# Antibody Fv substitutions against a thioesterase domain-containing protein

The target is a thioesterase domain-containing protein: MAERESRPLAWLGIETVKAGRGEVALEMEGRPDFADGDRIHRGFLAVLAQSALEGAIAADAVPGQAASGFDLQCNFTGVARAGERLRAVARVVHSGRRTALAECTITGPQGRLIGTATATFQPAEADG

The starting Fv, numbered sequentially along each chain: VH: QVQLVQSGAEVKKPGASVKVSCKASGYTFTDYLMNWVRQAPGQGLEWIGWINPGTGSTKYNEKFKGRVTMTRDTSISTAYMELSRLRSDDTAVYYCATTRKYPNPYPEYWGQGTLVTVSS VL: DIQMTQSPSSLSASVGDRVTITCKASQNINDAVAWFQQKPGKAPKALIYSADRLLSGVPSRFSGSGSGTDFTLTISSLQPEDFATYYCQQYWDKPFTFGQGTKLEIK

This is the structural model for those sequences.
Amino acid sequence: MAERESRPLAWLGIETVKAGRGEVALEMEGRPDFADGDRIHRGFLAVLAQSALEGAIAADAVPGQAASGFDLQCNFTGVARAGERLRAVARVVHSGRRTALAECTITGPQGRLIGTATATFQPAEADG
Amino acid sequence: QVQLVQSGAEVKKPGASVKVSCKASGYTFTDYLMNWVRQAPGQGLEWIGWINPGTGSTKYNEKFKGRVTMTRDTSISTAYMELSRLRSDDTAVYYCATTRKYPNPYPEYWGQGTLVTVSS
Amino acid sequence: DIQMTQSPSSLSASVGDRVTITCKASQNINDAVAWFQQKPGKAPKALIYSADRLLSGVPSRFSGSGSGTDFTLTISSLQPEDFATYYCQQYWDKPFTFGQGTKLEIK
Repeated sequence: MAERESRPLAWLGIETVKAGRGEVALEMEGRPDFADGDRIHRGFLAVLAQSALEGAIAADAVPGQAASGFDLQCNFTGVARAGERLRAVARVVHSGRRTALAECTITGPQGRLIGTATATFQPAEADG
Repeated sequence: QVQLVQSGAEVKKPGASVKVSCKASGYTFTDYLMNWVRQAPGQGLEWIGWINPGTGSTKYNEKFKGRVTMTRDTSISTAYMELSRLRSDDTAVYYCATTRKYPNPYPEYWGQGTLVTVSS
Repeated sequence: DIQMTQSPSSLSASVGDRVTITCKASQNINDAVAWFQQKPGKAPKALIYSADRLLSGVPSRFSGSGSGTDFTLTISSLQPEDFATYYCQQYWDKPFTFGQGTKLEIK
């Protein structure tokens, strides 16, 4: 199956800048066409966060494992603005037989906090 | 099959520019980053940068800043790398390469290479 | 820039030998390492990503290991087609950088 290919990431301009076992950093340009006024719509921040969380699970898992999430919880404490380069860093916090938990932090320029996210995944569906 | 087919060898004089093309097939061109890497004769590999063909966004190795421009034409699934103000030490085989192993951005599938020779 | 230092720079071995090539990163790069094989006049061929994950179609005699700063590529029993130059490459932080290469020659 080709479920690990991420077409939405490419056309949104989401780029992997670091990827290691259980940890991923993604970046995305805060394009004006993502914005309502000068504020980036939080839906795009949620896609960035989910992509990073899924990436961290995928980077931790054996090849072929589906990254199927139960939930996504986001807390947006800051504002992302048009023109800002946004960074999401996600880490696997727990990896069990039936569930995995990942956490993500979204930052703007100079590490300014924009939000955090968590997600729970079901990792054990890999068959080759 | 993923296939990357590059333009033919070029001979240039110092100070000139070269534009190498890389035509992609066997996958959705706009979904994956395209890397450019070079190799001087008898030497190792050097990453030049990448382009996101979906957006046109680029990242360049600072060593080449101001001399490299990466572009693409999505209608013919082709990426381009242009290097200006050529010097003799720019003589190298230039490769395009892409990857499909999200989230890992290493160069997985490679073009055949384009020899660029810079001599007087 | 993250430097990748390969050793040895060249190595002679016989068919059937076990060969180990090492690569050391100048800082922690997690497991963000790929390994490549290159034969004269040809483009590099990716063998391994994420330090130890073998790409499809690569013979099982190839394996990788390591995390952090120290990485190895092992060929468990050399075949005639394995004589080539091998490169490691980090993709943890830009610019992505390669080791200087290890030329594996027939003894």

All structures and binding outcomes here are computed predictions, not measurements.

1. The mutant combines heavy-chain W50L with light-chain D31W/R53W. W50 grazes target E15 and T16, D31 forms a salt bridge and hydrogen bond with target R21, and R53 hydrogen-bonds to the target backbone at A59 and A61. Prediction places the mutant far below the parent, the starting design. No reliable pose emerges. Replacing two polar anchors with bulky rings is a plausible cause, though the substitutions cannot be separated.

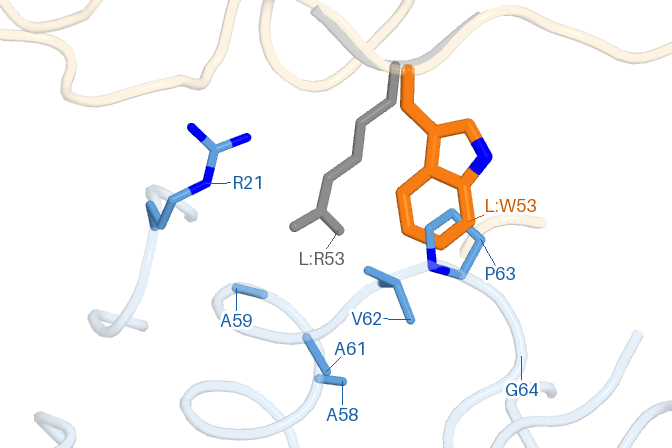
Light-chain R53W overlaid on the parent's pose near target R21, A59, A61 and P63, with the old side chain gray, the new one orange and target residues blue. Each close-up shows one of several predicted models, with close polar atoms joined by dashes; some don't hold up in repeat predictions, and the text doesn't count them.

2. Heavy-chain Y32W/S57K accompanies light-chain N30K. Y32 rests on target E5, S57 brushes target E15, and N30 lies against target G20 and hydrogen-bonds to the R21 backbone. Predicted binding is much worse than the parent's. The complex has no dependable arrangement. Lysine beside target R21 may cause repulsion, but either of the other enlargements could contribute.

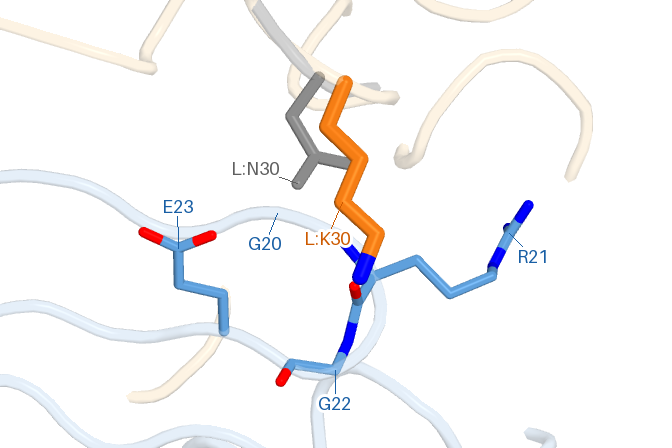
Light-chain N30K overlaid on the parent's pose beside target G20 and R21.

3. Heavy-chain P105Y replaces a CDR-H3 proline that sits against target T16. The mutant is expected to engage the target less strongly than the parent. Its placement is uncertain, and a tyrosine ring may be too large to fit against this target strand.

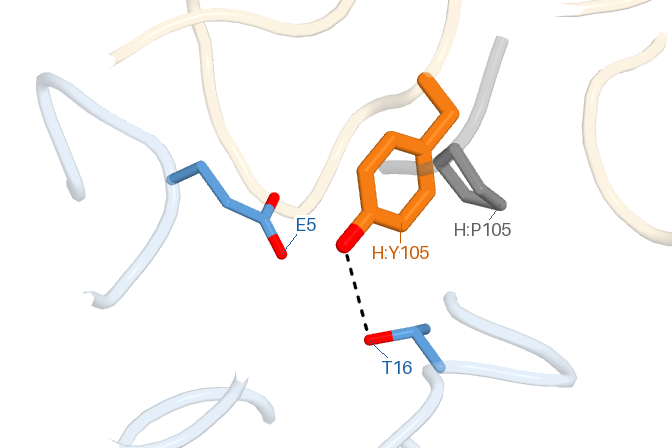
Heavy-chain P105Y with target E5 and T16.

4. Heavy-chain Y102L removes a ring that packs between target helix residues L9 and G55 and hydrogen-bonds to the S51 backbone. Per the model, this probably enhances recognition, and the mutant becomes the parent. Leucine gives up those contacts and lies against target E5, an exchange that does not explain the gain.

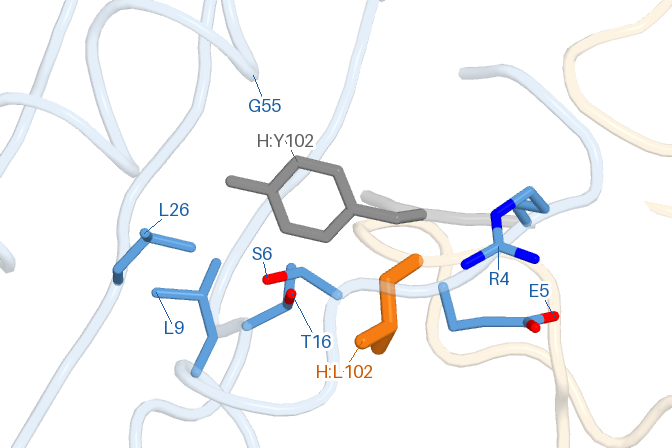
Heavy-chain Y102L with target E5, L9 and G55.

5. The substitution is heavy-chain K101R, at a CDR-H3 lysine leaning on target E3. The modelled hold on the target is far looser, and no trustworthy pose is found. The positive charge is preserved, and the contacts offer no explanation for the loss.

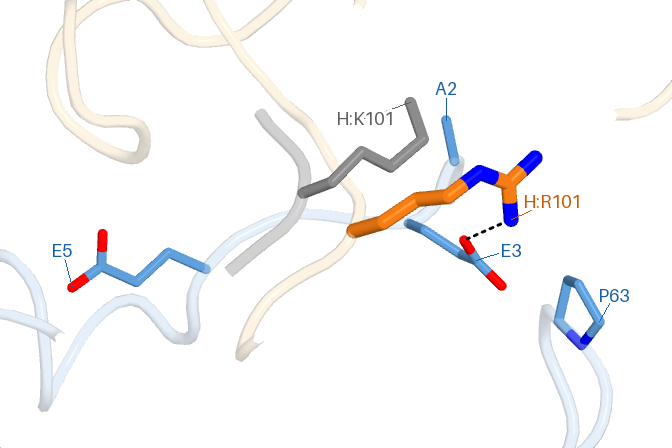
Heavy-chain K101R with target E3, E5 and P63.

6. Light-chain Y49M/S50W/S56R alters CDR-L2 and the framework just before it. Only S50 has a consistent contact, a hydrogen bond from its backbone to target R21. The predicted outcome is a steep decline, with no settled pose. Tryptophan might crowd target R21, although nothing isolates its effect.

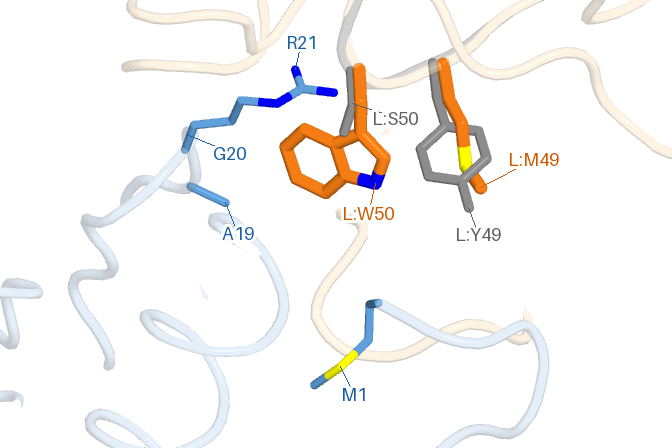
Light-chain Y49M/S50W overlaid on the parent's pose near target A19, G20 and R21.

7. Heavy-chain N52Y/S57G is paired with light-chain K94S. N52 lightly touches target G13 and E15, S57 grazes E15, and K94 brushes target V17. The calculation puts this mutant well below the parent and cannot place it reliably. These small polar heavy-chain residues may suit target E15 better than their faint contacts suggest, but the lost lysine could also matter.

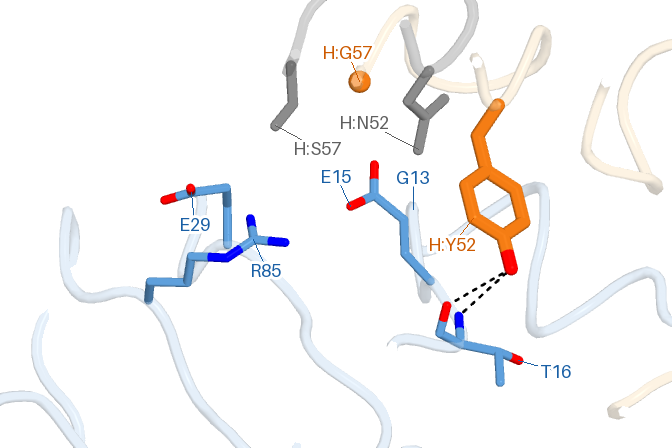
Heavy-chain N52Y/S57G with target G13, E15 and T16.

8. Heavy-chain D31G/L102Y/N104F spans CDR-H1 and CDR-H3. D31 forms a salt bridge with target R7 and packs against A10, L102 rests on target E5, and N104 only skims target A19. Predicted binding is better than the parent's, and all three substitutions carry forward. G31 loses the salt bridge, Y102 recovers its contacts with target L9, G55 and S51, and F104 covers target A59. An aromatic face suits an exposed helix alanine, so F104 plausibly helps, but it is never tested alone.

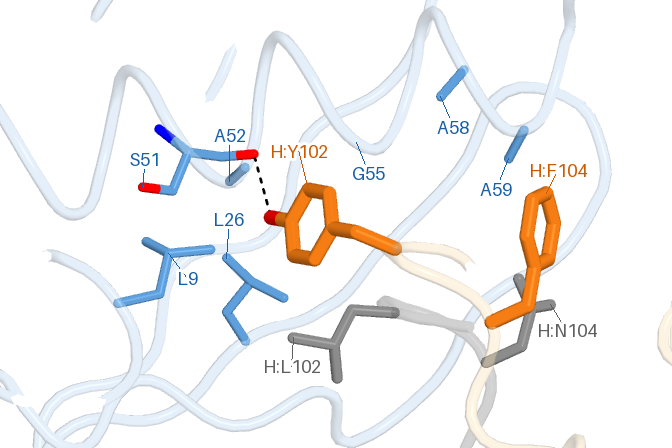
Heavy-chain L102Y/N104F with target L9, S51, G55 and A59.

9. In heavy-chain G26E/Y27I/T55S, the first two residues graze target E3, while T55 brushes target G13, E15 and R31. The mutant is expected to bind about as strongly as the parent, which is retained. E26 and I27 make no lasting contact, and S55 keeps only a light touch on target G13. The lost contacts probably contribute little.

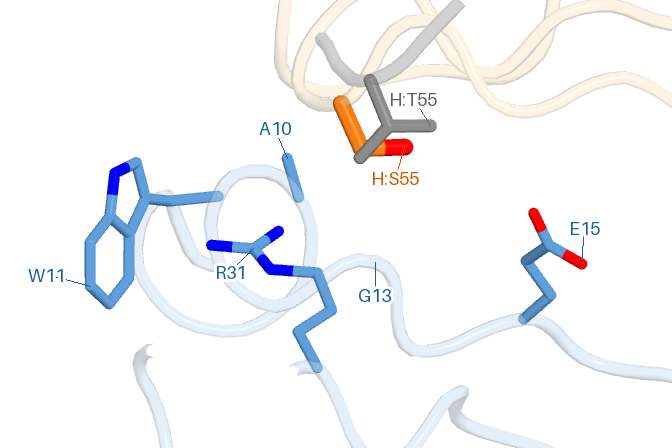
Heavy-chain T55S with target G13, E15 and R31.

10. Heavy-chain G26L/T28Y joins light-chain K94V. G26 skims target E3, T28 hydrogen-bonds to target E3 and E5, and K94 grazes target T16 and V17. By the model, recognition probably stays intact, and the parent is unchanged. L26 and V94 make no consistent contact, Y28 lies across target E5, R7 and A10, and heavy-chain W50 now meets target V17. New packing may simply offset the lost hydrogen bonds.

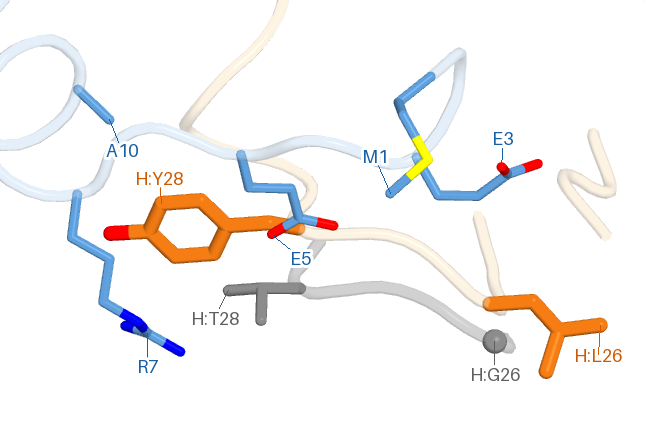
Heavy-chain G26L/T28Y with target E3, E5, R7 and A10.

11. The substitutions are heavy-chain R100L/P105L and light-chain I29T. R100 brushes target E3, P105 sits on target T16, and I29 has no regular contact. The predicted hold is tighter, making this the new parent. L105 stretches along target T16, K18 and A19, while L100 and T29 make no steady contact.

In the light chain, W92 gains packing on target E23 and R53 bonds to the target D60 backbone. N30 switches to a backbone-to-backbone bond with target R21, and D31 loses its hydrogen bond to that backbone. Heavy-chain P103 also loses its backbone bond to target T16. Leucine may follow the strand better than tyrosine, but the gain belongs to the three substitutions together.

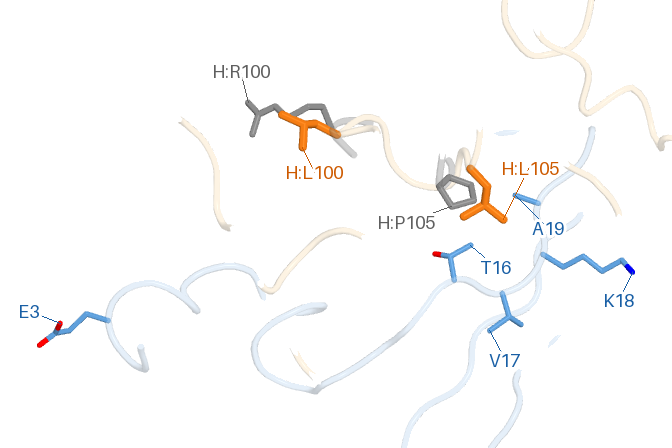
Heavy-chain R100L/P105L with target E3, T16, K18 and A19.

12. Light-chain D52E lengthens an acidic CDR-L2 side chain that pairs with target R21. The computed outcome is essentially no change, so the parent stays. Glutamate keeps the salt bridge, suggesting that the flexible arginine accommodates either length.

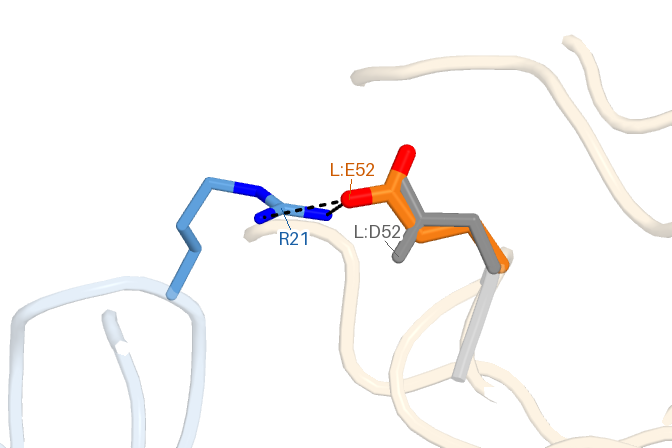
Light-chain D52E with target R21.

13. Heavy-chain K101R is tried again, in a parent whose lysine has no persistent target contact. Prediction ranks the mutant about level with the parent, and it is not carried forward. Arginine makes no lasting contact either. The contrast with mutant 5 suggests that its effect depends on the surrounding design.

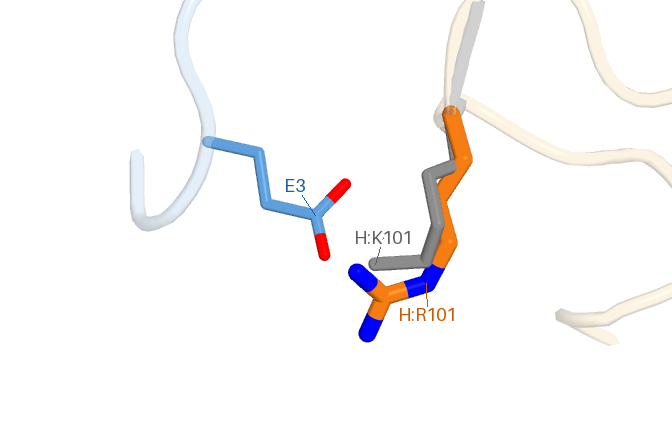
Heavy-chain K101R with target E3.

14. Heavy-chain L105N puts a polar amide in place of the leucine lying along target T16, K18 and A19. Predicted binding is on par with the parent's, and leucine is kept. N105 hydrogen-bonds to the target T16 backbone, heavy-chain P103 regains its own bond to T16, and F104 adds packing on target A19. These contacts appear to compensate for leucine's packing, so the position need not be hydrophobic.

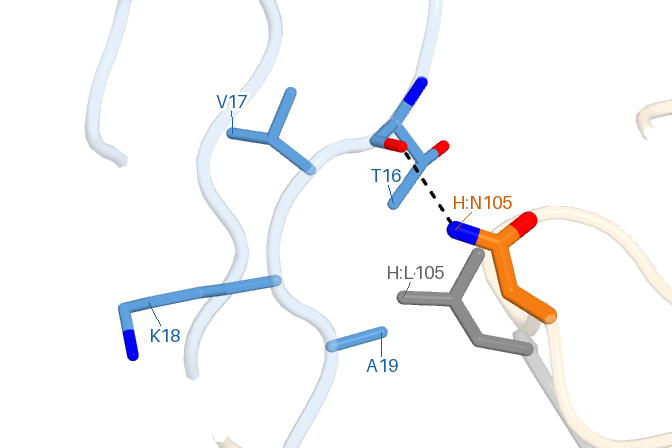
Heavy-chain L105N with target T16, K18 and A19.

15. Heavy-chain Y32F removes the hydroxyl from a CDR-H1 ring that now has no steady target contact. The mutant is predicted to engage about as strongly as the parent, which stands. F32 only grazes target R4 and S6, consistent with a dispensable hydroxyl.

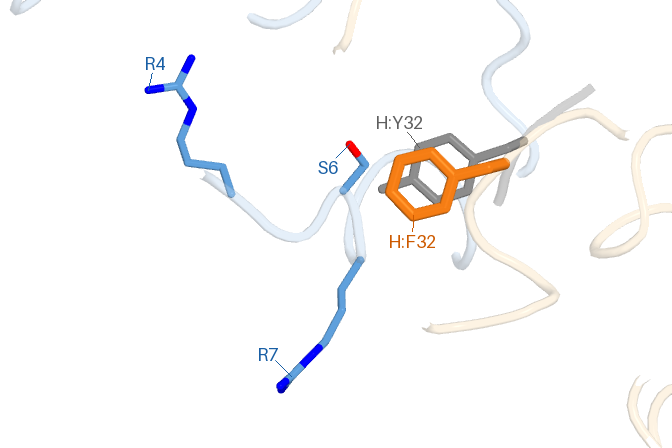
Heavy-chain Y32F with target R4, S6 and R7.

The best design is mutant 11, which carries heavy-chain D31G/R100L/N104F/P105L and light-chain I29T. It has a confidently modelled interface and is predicted to bind far better than the start.

Its sequence: VH: QVQLVQSGAEVKKPGASVKVSCKASGYTFTGYLMNWVRQAPGQGLEWIGWINPGTGSTKYNEKFKGRVTMTRDTSISTAYMELSRLRSDDTAVYYCATTLKYPFLYPEYWGQGTLVTVSS VL: DIQMTQSPSSLSASVGDRVTITCKASQNTNDAVAWFQQKPGKAPKALIYSADRLLSGVPSRFSGSGSGTDFTLTISSLQPEDFATYYCQQYWDKPFTFGQGTKLEIK

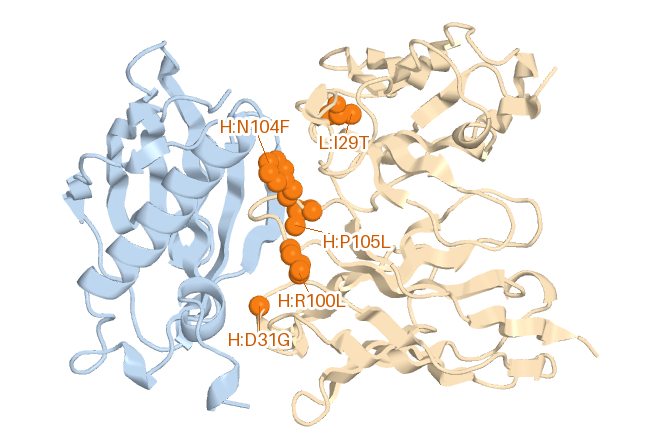
The final complex, with the target pale blue, the binder pale orange and side chains that differ from the start as orange spheres.

The predictions favor a largely nonpolar CDR-H3 spanning the target's helices and neighboring strands. Heavy-chain Y102 packs on target L9, L26 and G55 and bonds to the S51 backbone, although leucine did better there in the starting background. P103 covers target A19, V24 and G55, and aromatic F104 covers A59. Position 105 accepts leucine or asparagine against the T16 strand, whereas tyrosine was disfavored.

Around that core, the favored design keeps its polar partners. Target R21 pairs with acidic light-chain residues 31 and 52, the latter either aspartate or glutamate, and bonds to the backbones of N30 and S50. Light-chain R53 reaches the target backbone at D60 and A61 despite lying near R21's like charge. Light-chain W92 covers target K18 to G20 and E23, D93 pairs with K18, and K94 bonds to the V17 backbone, though a mutant with valine there held level. Target E15 takes hydrogen bonds from small polar heavy-chain N52 and S57, with L33 packed alongside.

The predictions argue against adding bulk or positive charge around target R21 and against disturbing the partners of target E15, though both cautions rest on combined substitutions. Contacts with the target's N-terminal residues appear largely exchangeable once the CDR-H3 core is in place.